Interviewer: The binder covers a mostly helical surface of a transposase-like protein from Petrotoga sibirica, where methionine, leucine and phenylalanine side chains lie among charged ones.

The target sequence is: MPKRRFTPEEKMNIVLEGLRGDIKKAEICRQYNIYPSDLQRWTDQFMNGGLEGLKANGNKPKEDPRIKELEDQVKKLEKTIVDLSIENQILKKKWTRPVRLS

The starting nanobody is: EVQLVESGGGLVQAGGSLRLSCAASGSISGANFLGWYRQAPGKQRVVVASISKGGRTAYSNSVKGRFTISRDNAKNTVYLQMNSLKPEDTAVYYCWLVDSSRQAYWGQGTQVTVSS

The predicted pose of the binder on its target:
């Protein structure tokens, strides 16, 4: 949400200055009249997609199909872990309940 | 720490070609990104091209179709092939590198002058 529009090339130059570290990021933000959140967002976009990640509000490049498949597998495993964790908590409650005598 | 040394700049007539080289002091195979930027007299630095660790390239609109970035990990060298050069391409060209620790470096640059 900076006050003026920056081109992807300008954003990348600003990101590279921040990553070099010769100038504090707060000073970079003052120099270019941007918020720290703008610089952080552009840095993340750059690290995810280079110059292309900074274009047209970060249109994502086409991903390797193997990466997509692995991400889907991770999502399925995470869901399974959550489901199993819930069932484990239910079982723990049954096993830790006080035993009633007659 | 990585040192970068650019070479291949010079004077060329409009429509001509130049190939810039950037030699790195260490391995570039692990670098997240490499690229080139340029700075014309009295103007801000402008990123020209980038190439990712996986080989994906991107170009500024002003050079797309005319410039080609490439990397040779075995030689620790990044190239910029510049074709169909125009007087507005006159600038000092710097290569840059972002390592796996998100640290950026760039060299001292090489002058490219395109005459009419």
């Amino acid at each position: 949400m900076p006050k003026r529009r920056f081109t992807p090339e300008e954003k990348m130059n600003i990101v590279l200055e921040g990553l070099r570290g010769d100038i504090k990021k707060a000073e970079i933000c003052r120099q270019y009249n941007i918020y720290p959140s703008d610089l952080q967002r552009w840095t993340d976009q750059f690290m995810n997609g280079g110059l292309e990640g900074l274009k047209a509000n970060g249109n994502k490049p086409k991903e390797d199909p193997r990466i997509k498949e692995l991400e889907d597998q991770v999502k399925k495993l995470e869901k399974t872990i959550v489901d199993l964790s819930i069932e484990n908590q239910i079982l723990k409650k049954k096993w830790t309940r006080p035993v009633r005598l007659s | 720490e990585v040192q970068l040394v650019e070479s291949g700049g010079g004077l060329v007539q409009a429509g001509g070609s130049l190939r810039l080289s950037c030699a790195a002091s260490g391995s570039i195979s692990g670098a997240n990104f490499l690229g080139w930027y340029r700075q014309a007299p009295g103007k801000q630095r402008v990123v020209v091209a980038s190439i990712s660790k996986g080989g994906r390239t991107a170009y500024s609109n002003s050079v797309k179709g005319r410039f080609t970035i490439s990397r040779d990990n075995a030689k620790n060298t990044v190239y910029l092939q510049m074709n169909s050069l125009k007087p507005e391409d006159t600038a000092v060209y710097y290569c840059w590198l972002v390592d796996s620790s998100r640290q950026a470096y760039w060299g001292q640059g090489t002058q490219v002058t395109v005459s009419s």

How should we read the results?

Designer: Structures and outcomes alike are computed, not measured. Numbering is sequential along each chain, without an antibody scheme. Mutations are always in the binder, and each variant is compared with the template, the best design so far.

Interviewer: Ser50 in CDR2 only grazes the target's Met12 and Leu51. If the binder carried S50N, would predicted binding get stronger?

Designer: Yes, it would. Asn50 packs against Met12 and hydrogen bonds to the Leu51 backbone, probably because its amide reaches farther than serine's hydroxyl. S50N joins the template.

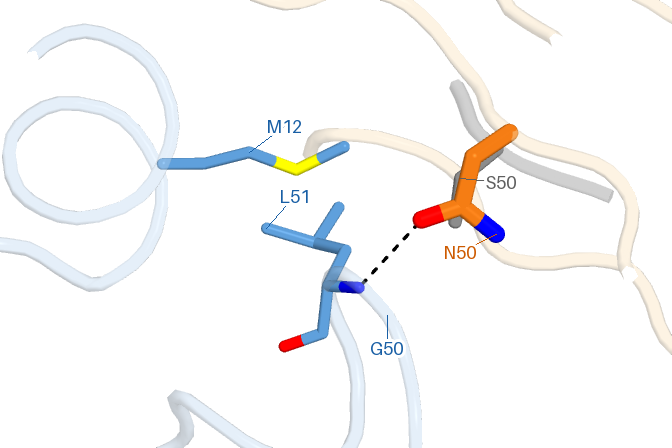
S50N beside the target's Met12, Gly50 and Leu51, with the old side chain gray, the new one orange and target residues blue. Dashes in these pictures mark polar contacts in a single prediction; a bond that most other predictions lack is treated as absent in the text.

Interviewer: Asn32 in CDR1 rests on the target's Met47, and Ala58 in CDR2 on its Leu51 and Glu52. With N32R and A58P, which way would predicted binding move?

Designer: Sharply downward, with no reliable pose. Arginine may be too bulky, or proline may distort the backbone; the pair doesn't separate them.

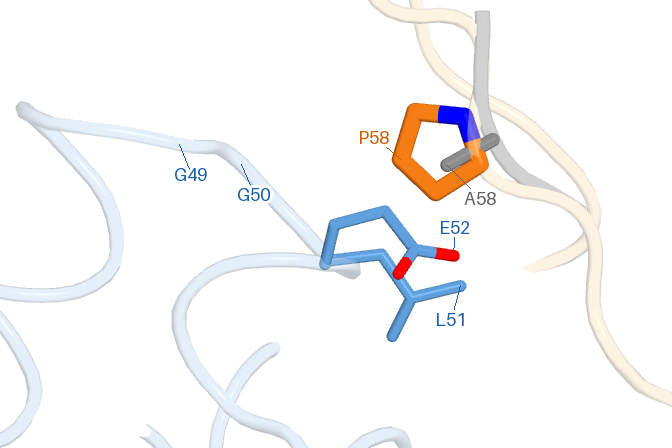
A58P laid onto the template's pose, near the target's Leu51 and Glu52.

Interviewer: Do N50L and A58G undermine the template? Asn50 holds the target's Met12 and Leu51 backbone, while Ala58 meets its Leu51 and Glu52.

Designer: Yes, badly, in the prediction, and no dependable pose emerges. Leucine cannot make the side-chain hydrogen bond and glycine removes a packing methyl, so either could contribute.

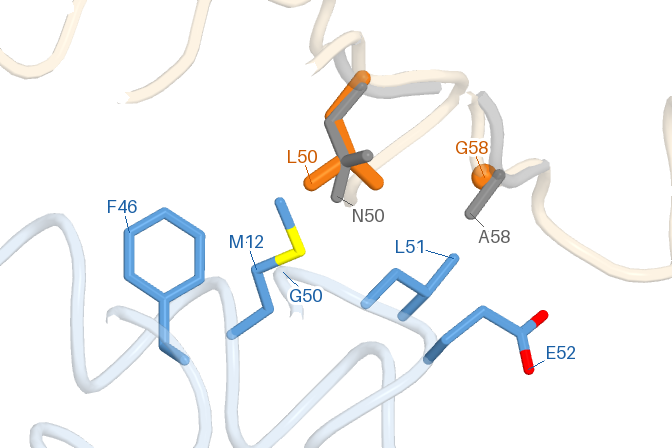
N50L and A58G laid onto the template's pose, with the target's Met12, Leu51 and Glu52.

Interviewer: Phe33 in CDR1 lies against the target's Phe46, Met47, Gly49 and Gly50, while Gly54 in CDR2 has no steady contact. Is the F33Q, G54D variant a stronger binder?

Designer: Yes, it is predicted to be stronger. Gln33 keeps the Phe46 contact and hydrogen bonds to the Met47 backbone, as Asn32 now does too. The framework's Tyr37 and Val47 gain hydrogen bonds to the target's Arg20 and Asn13, while CDR3's Gln103 and Ala104 lose theirs around its Leu19 and Arg20. Asp54 makes no steady contact, so glutamine seems the likelier cause, though it isn't isolated. Both mutations carry forward.

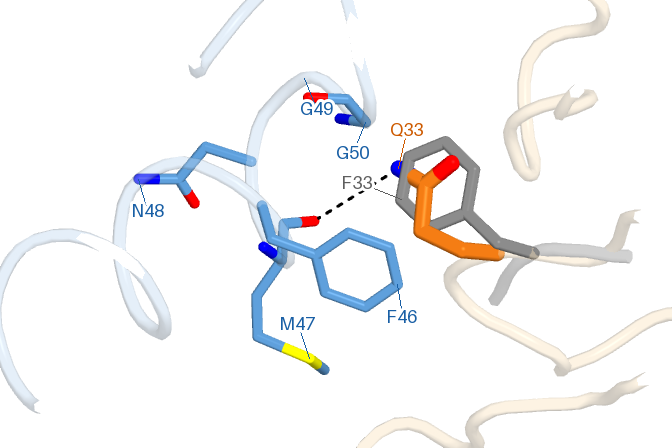
F33Q beside the target's Phe46, Met47 and Gly50.

Interviewer: Trp96 in CDR3 packs against the target's Met12, Leu16 and Phe46. What's the binding outcome of W96Y?

Designer: A large predicted reduction. Tyr96 keeps Met12 and Leu16 but misses Phe46, the pose shifts, and the hydrogen bonds from the binder's Tyr37 and Val47 disappear. Tryptophan's larger ring system seems necessary to span this hydrophobic patch.

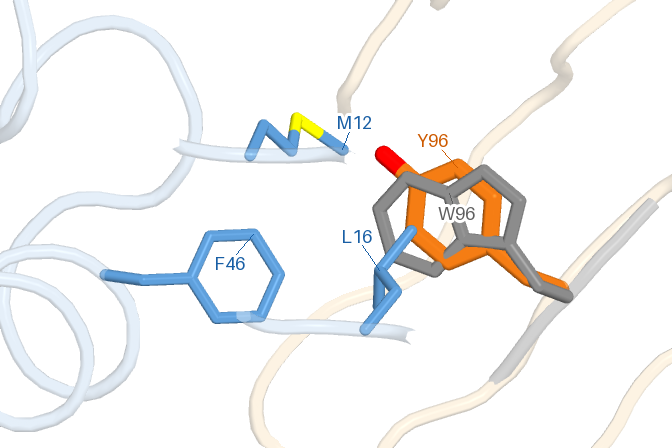
W96Y with the target's Met12, Leu16 and Phe46, the old binder laid onto the new pose.

Interviewer: In CDR3, Asp99 brushes the target's Met47, while Arg102 packs on its Thr43 and Met47 and forms a salt bridge with its Asp44. Would D99G with R102G strengthen binding?

Designer: No, modelled binding weakens greatly, without a trustworthy pose. Losing arginine's charge and packing is a plausible cause, and two glycines may also loosen the loop.

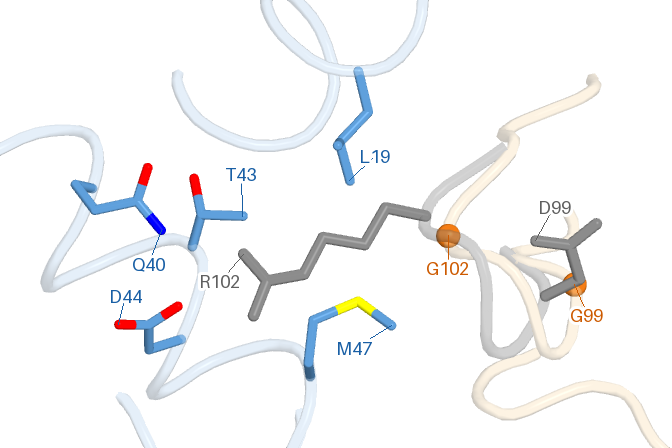
R102G and D99G laid onto the template's pose, near the target's Thr43, Asp44 and Met47.

Interviewer: Suppose the template acquires N50S and R102K, changing the asparagine at the target's Met12, Gly50 and Leu51 and the arginine at its Thr43, Asp44 and Met47. Where does binding go?

Designer: Far downward, most likely. Ser50 manages the Leu51 hydrogen bond and Lys102 keeps the salt bridge, but packing on the target's Met12, Gly50 and Thr43 goes, as do three framework hydrogen bonds. Preserving the two polar links apparently isn't enough.

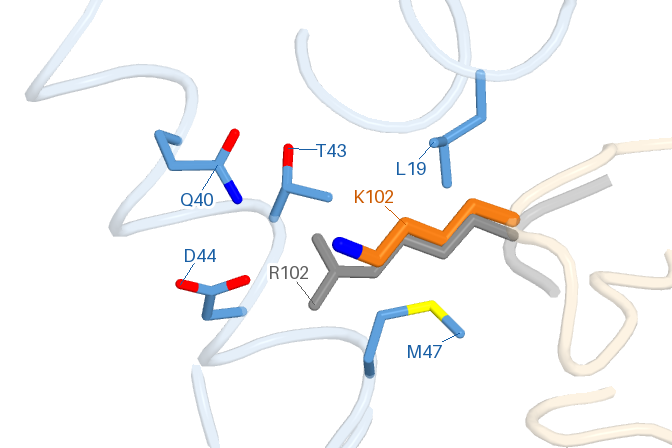
R102K beside the target's Thr43, Asp44 and Met47.

Interviewer: Tyr59 in CDR2 only skims the target's Leu51. Does Y59G undermine the template?

Designer: No, it keeps pace in the prediction. Gly59 skims Leu51 too, suggesting that the ring adds little. The template keeps tyrosine.

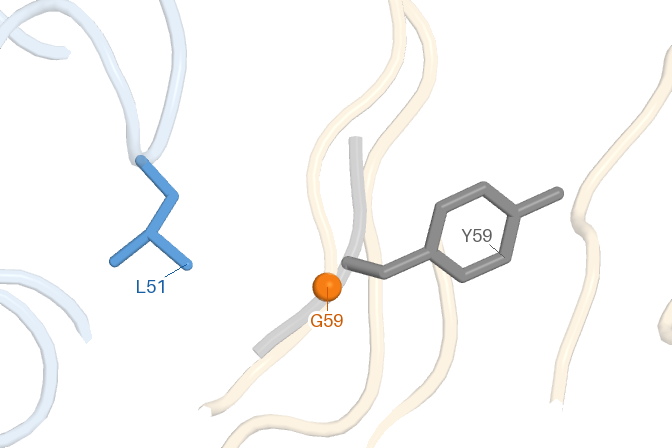
Y59G near the target's Leu51.

Interviewer: Is a variant with Y59W and R102G stronger? It replaces that lightly touching tyrosine and the arginine paired with the target's Asp44.

Designer: No, it is predicted to be much weaker, and its placement is uncertain. The arginine's loss is my main suspect, although tryptophan's bulk could also interfere.

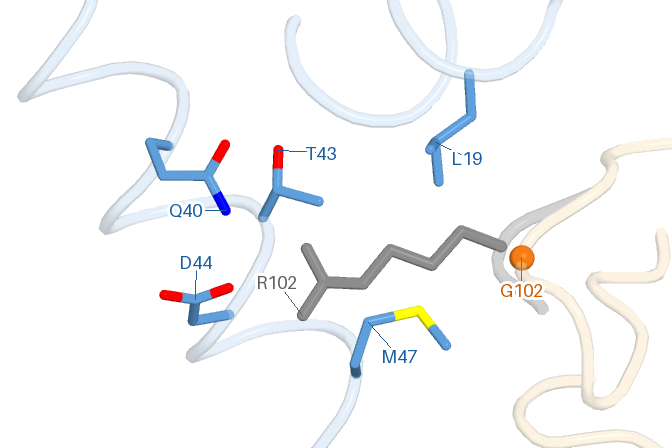
R102G laid onto the template's pose, near the target's Thr43, Asp44 and Met47.

Interviewer: What's the outcome of R102T alone, at that same contact with the target's Thr43, Asp44 and Met47?

Designer: A steep reduction in predicted binding, with no convincing pose. This isolates position 102. Threonine is short and neutral, so it presumably replaces neither the salt bridge nor arginine's long packing surface.

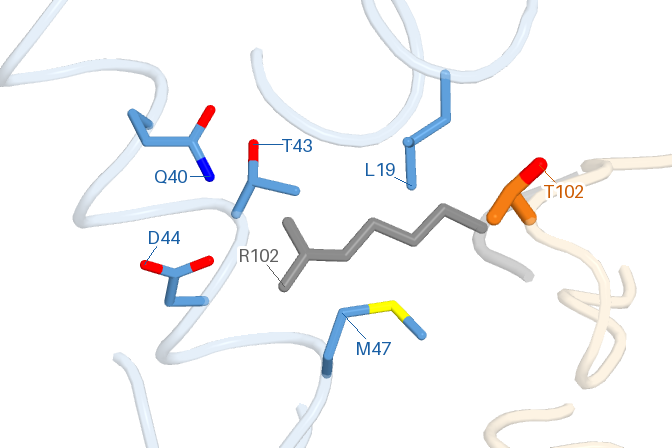
R102T laid onto the template's pose, near the target's Thr43, Asp44 and Met47.

Interviewer: Gln33 contacts the target's Phe46 and Met47 backbone, and Val98 in CDR3 sits against its Leu19, Phe46 and Met47. Would Q33S with V98L bind more strongly?

Designer: No, binding is expected to weaken markedly, and no pose is reliable. Serine may fall short of the backbone, or leucine may crowd a space that fits valine.

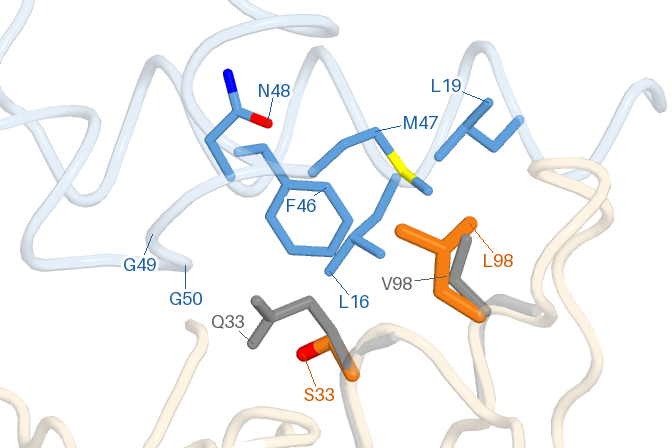
V98L and Q33S laid onto the template's pose, with the target's Leu19, Phe46 and Met47.

Interviewer: Tyr59 and Asp99 make only glancing contact, with the target's Leu51 and Met47 respectively. Which way would Y59L with D99F move binding?

Designer: Upward, according to the prediction. Both new side chains still make only glancing contact, while the framework's Arg45 regains a salt bridge to the target's Glu17 that the starting design had. Contacts at the mutated sites don't explain the gain. Both mutations enter the template.

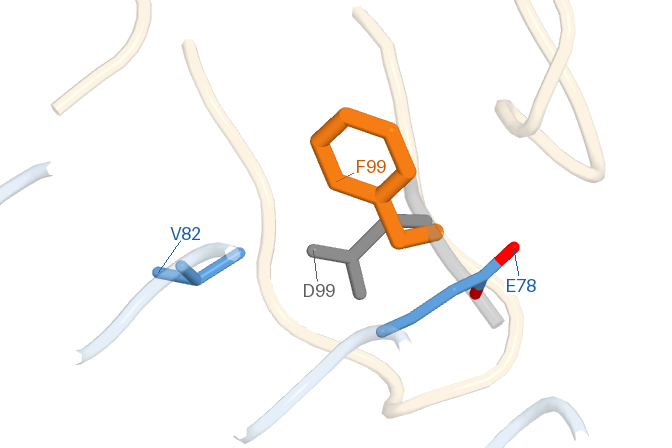
D99F with the target's Glu78 and Val82, the old binder laid onto the new pose.

Interviewer: Do N50T and R102L undermine this template? Asn50 still meets the target's Met12, Gly50 and Leu51, and Arg102 its Thr43, Asp44 and Met47.

Designer: Yes, predicted binding drops. Thr50 keeps asparagine's contacts and adds packing on Leu51. Leu102 packs on the target's Leu19 and Met47 but gives up Thr43 and the salt bridge, which may be the greater cost.

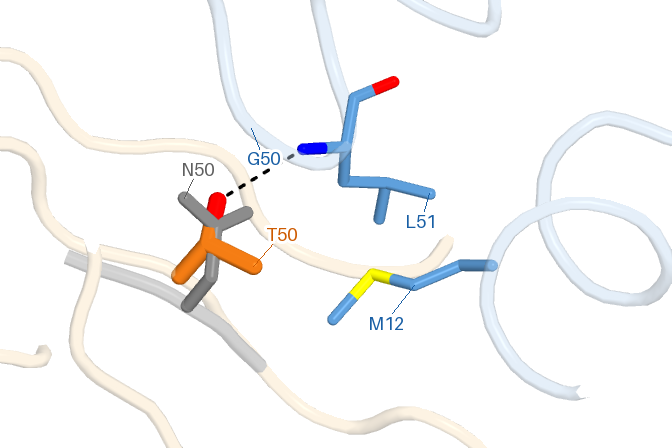
N50T beside the target's Met12, Gly50 and Leu51.

Interviewer: Is N50V alone stronger, replacing the amide that bonds to the target's Leu51 backbone?

Designer: No, it is modelled as weaker. Val50 retains only the target's Met12, and hydrogen bonds from the binder's Gln33 and Tyr37 also vanish. Valine has no polar side-chain group, which suggests that hydrophobic packing alone serves this position poorly.

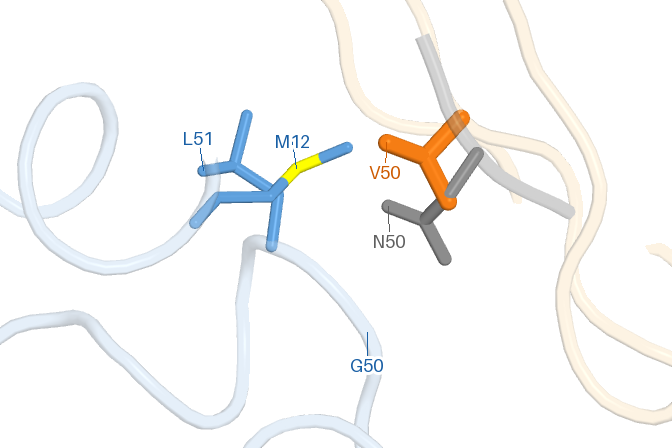
N50V beside the target's Met12, Gly50 and Leu51.

Interviewer: In CDR3, Ser100 hardly touches the target's Met47, and Tyr105 has no steady contact. What's the outcome of S100N with Y105R?

Designer: A large computed reduction, leaving no credible pose. The old contacts don't explain it; perhaps one of these residues supports the loop's shape.

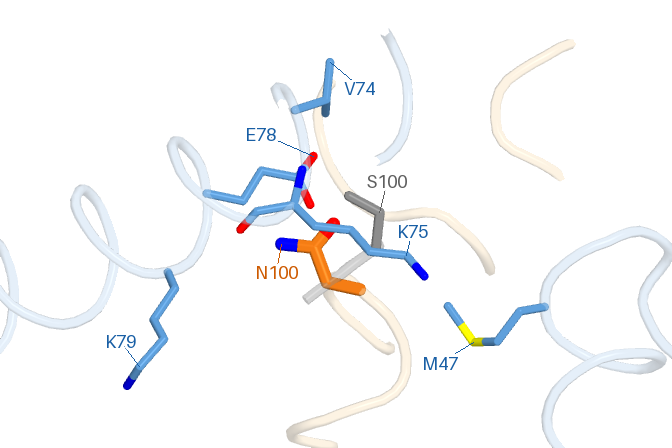
S100N laid onto the template's pose, with the target's Met47, Lys75 and Glu78.

Interviewer: Phe99 grazes the target's Met47, and Arg102 grips its Thr43, Asp44 and Met47. If the binder carried F99G and R102L, would binding strengthen?

Designer: No, it is predicted to weaken greatly, with no settled pose. Leu102 did less harm alongside Thr50 and Phe99, hinting that Phe99 helps, though position 50 differs too.

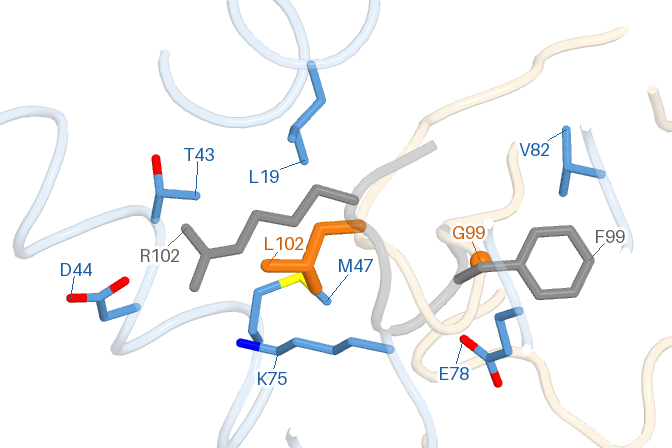
R102L and F99G laid onto the template's pose, with the target's Asp44, Met47 and Glu78.

Interviewer: Leu59 just brushes the target's Leu51. With L59V, which direction would binding move?

Designer: Probably nowhere; the prediction stays flat. Val59 brushes Leu51 too, and the binder's Lys64 no longer sits near the target's like-charged Lys55, without evident benefit. Leucine stays in the template.

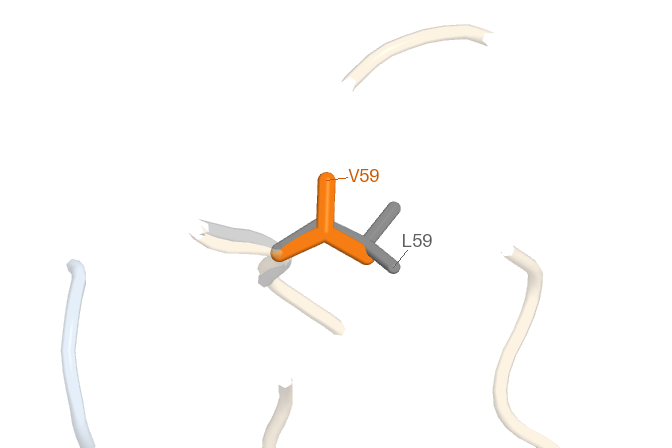
L59V, with no target residue close enough to be drawn.

Interviewer: Do S100K and Y105K undermine the template? They replace the serine grazing the target's Met47 and the tyrosine without a steady partner.

Designer: Yes, severely, in the model. Neither lysine finds steady contact, the pose shifts, and the binder's Arg45 loses its bonds to the target's Asn13 and Glu17. Both variants at these positions add positive charge and remove the tyrosine, so either change might matter.

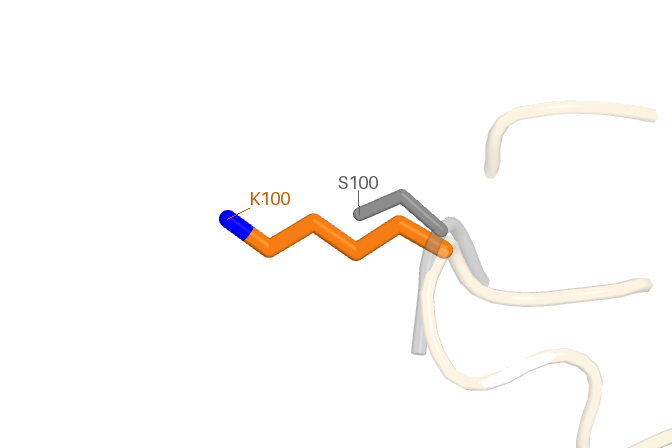
S100K with the old binder laid onto the new pose and no target residue close enough to be drawn.

Interviewer: Which design comes out best overall?

Designer: The one carrying F33Q, S50N, G54D, Y59L and D99F. Its predicted binding is far better than the starting design's, with moderate confidence in the interface.

Its sequence is: EVQLVESGGGLVQAGGSLRLSCAASGSISGANQLGWYRQAPGKQRVVVANISKDGRTALSNSVKGRFTISRDNAKNTVYLQMNSLKPEDTAVYYCWLVFSSRQAYWGQGTQVTVSS

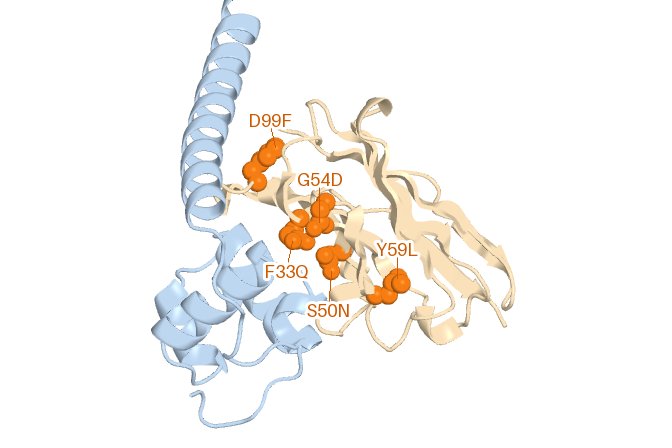
The final complex, with the target pale blue, the binder pale orange and side chains that differ from the start as orange spheres.

Interviewer: What does this target want from a binder?

Designer: The predictions favor a hydrophobic center with polar anchors around it. The binder's Trp96 spans the target's Met12, Leu16 and Phe46, with Val98 covering Leu19, Phe46 and Met47 and Trp106 lying on Leu16 and Arg20. Amides at binder positions 32, 33 and 50 meet the target's backbone at Met47 and Leu51. Arg102 supplies both length and charge at the target's Thr43, Asp44 and Met47. In the framework, Tyr37, Arg45 and Val47 engage the target's Arg20, Glu17 and Asn13.

Binder position 59 tolerates several side chains. The predictions argue against shrinking Trp96, replacing Arg102 or making position 50 purely hydrophobic. On evidence from paired mutations only, they also favor keeping Ala58, Phe99, Ser100 and Tyr105, even though the last three have little or no contact with the target.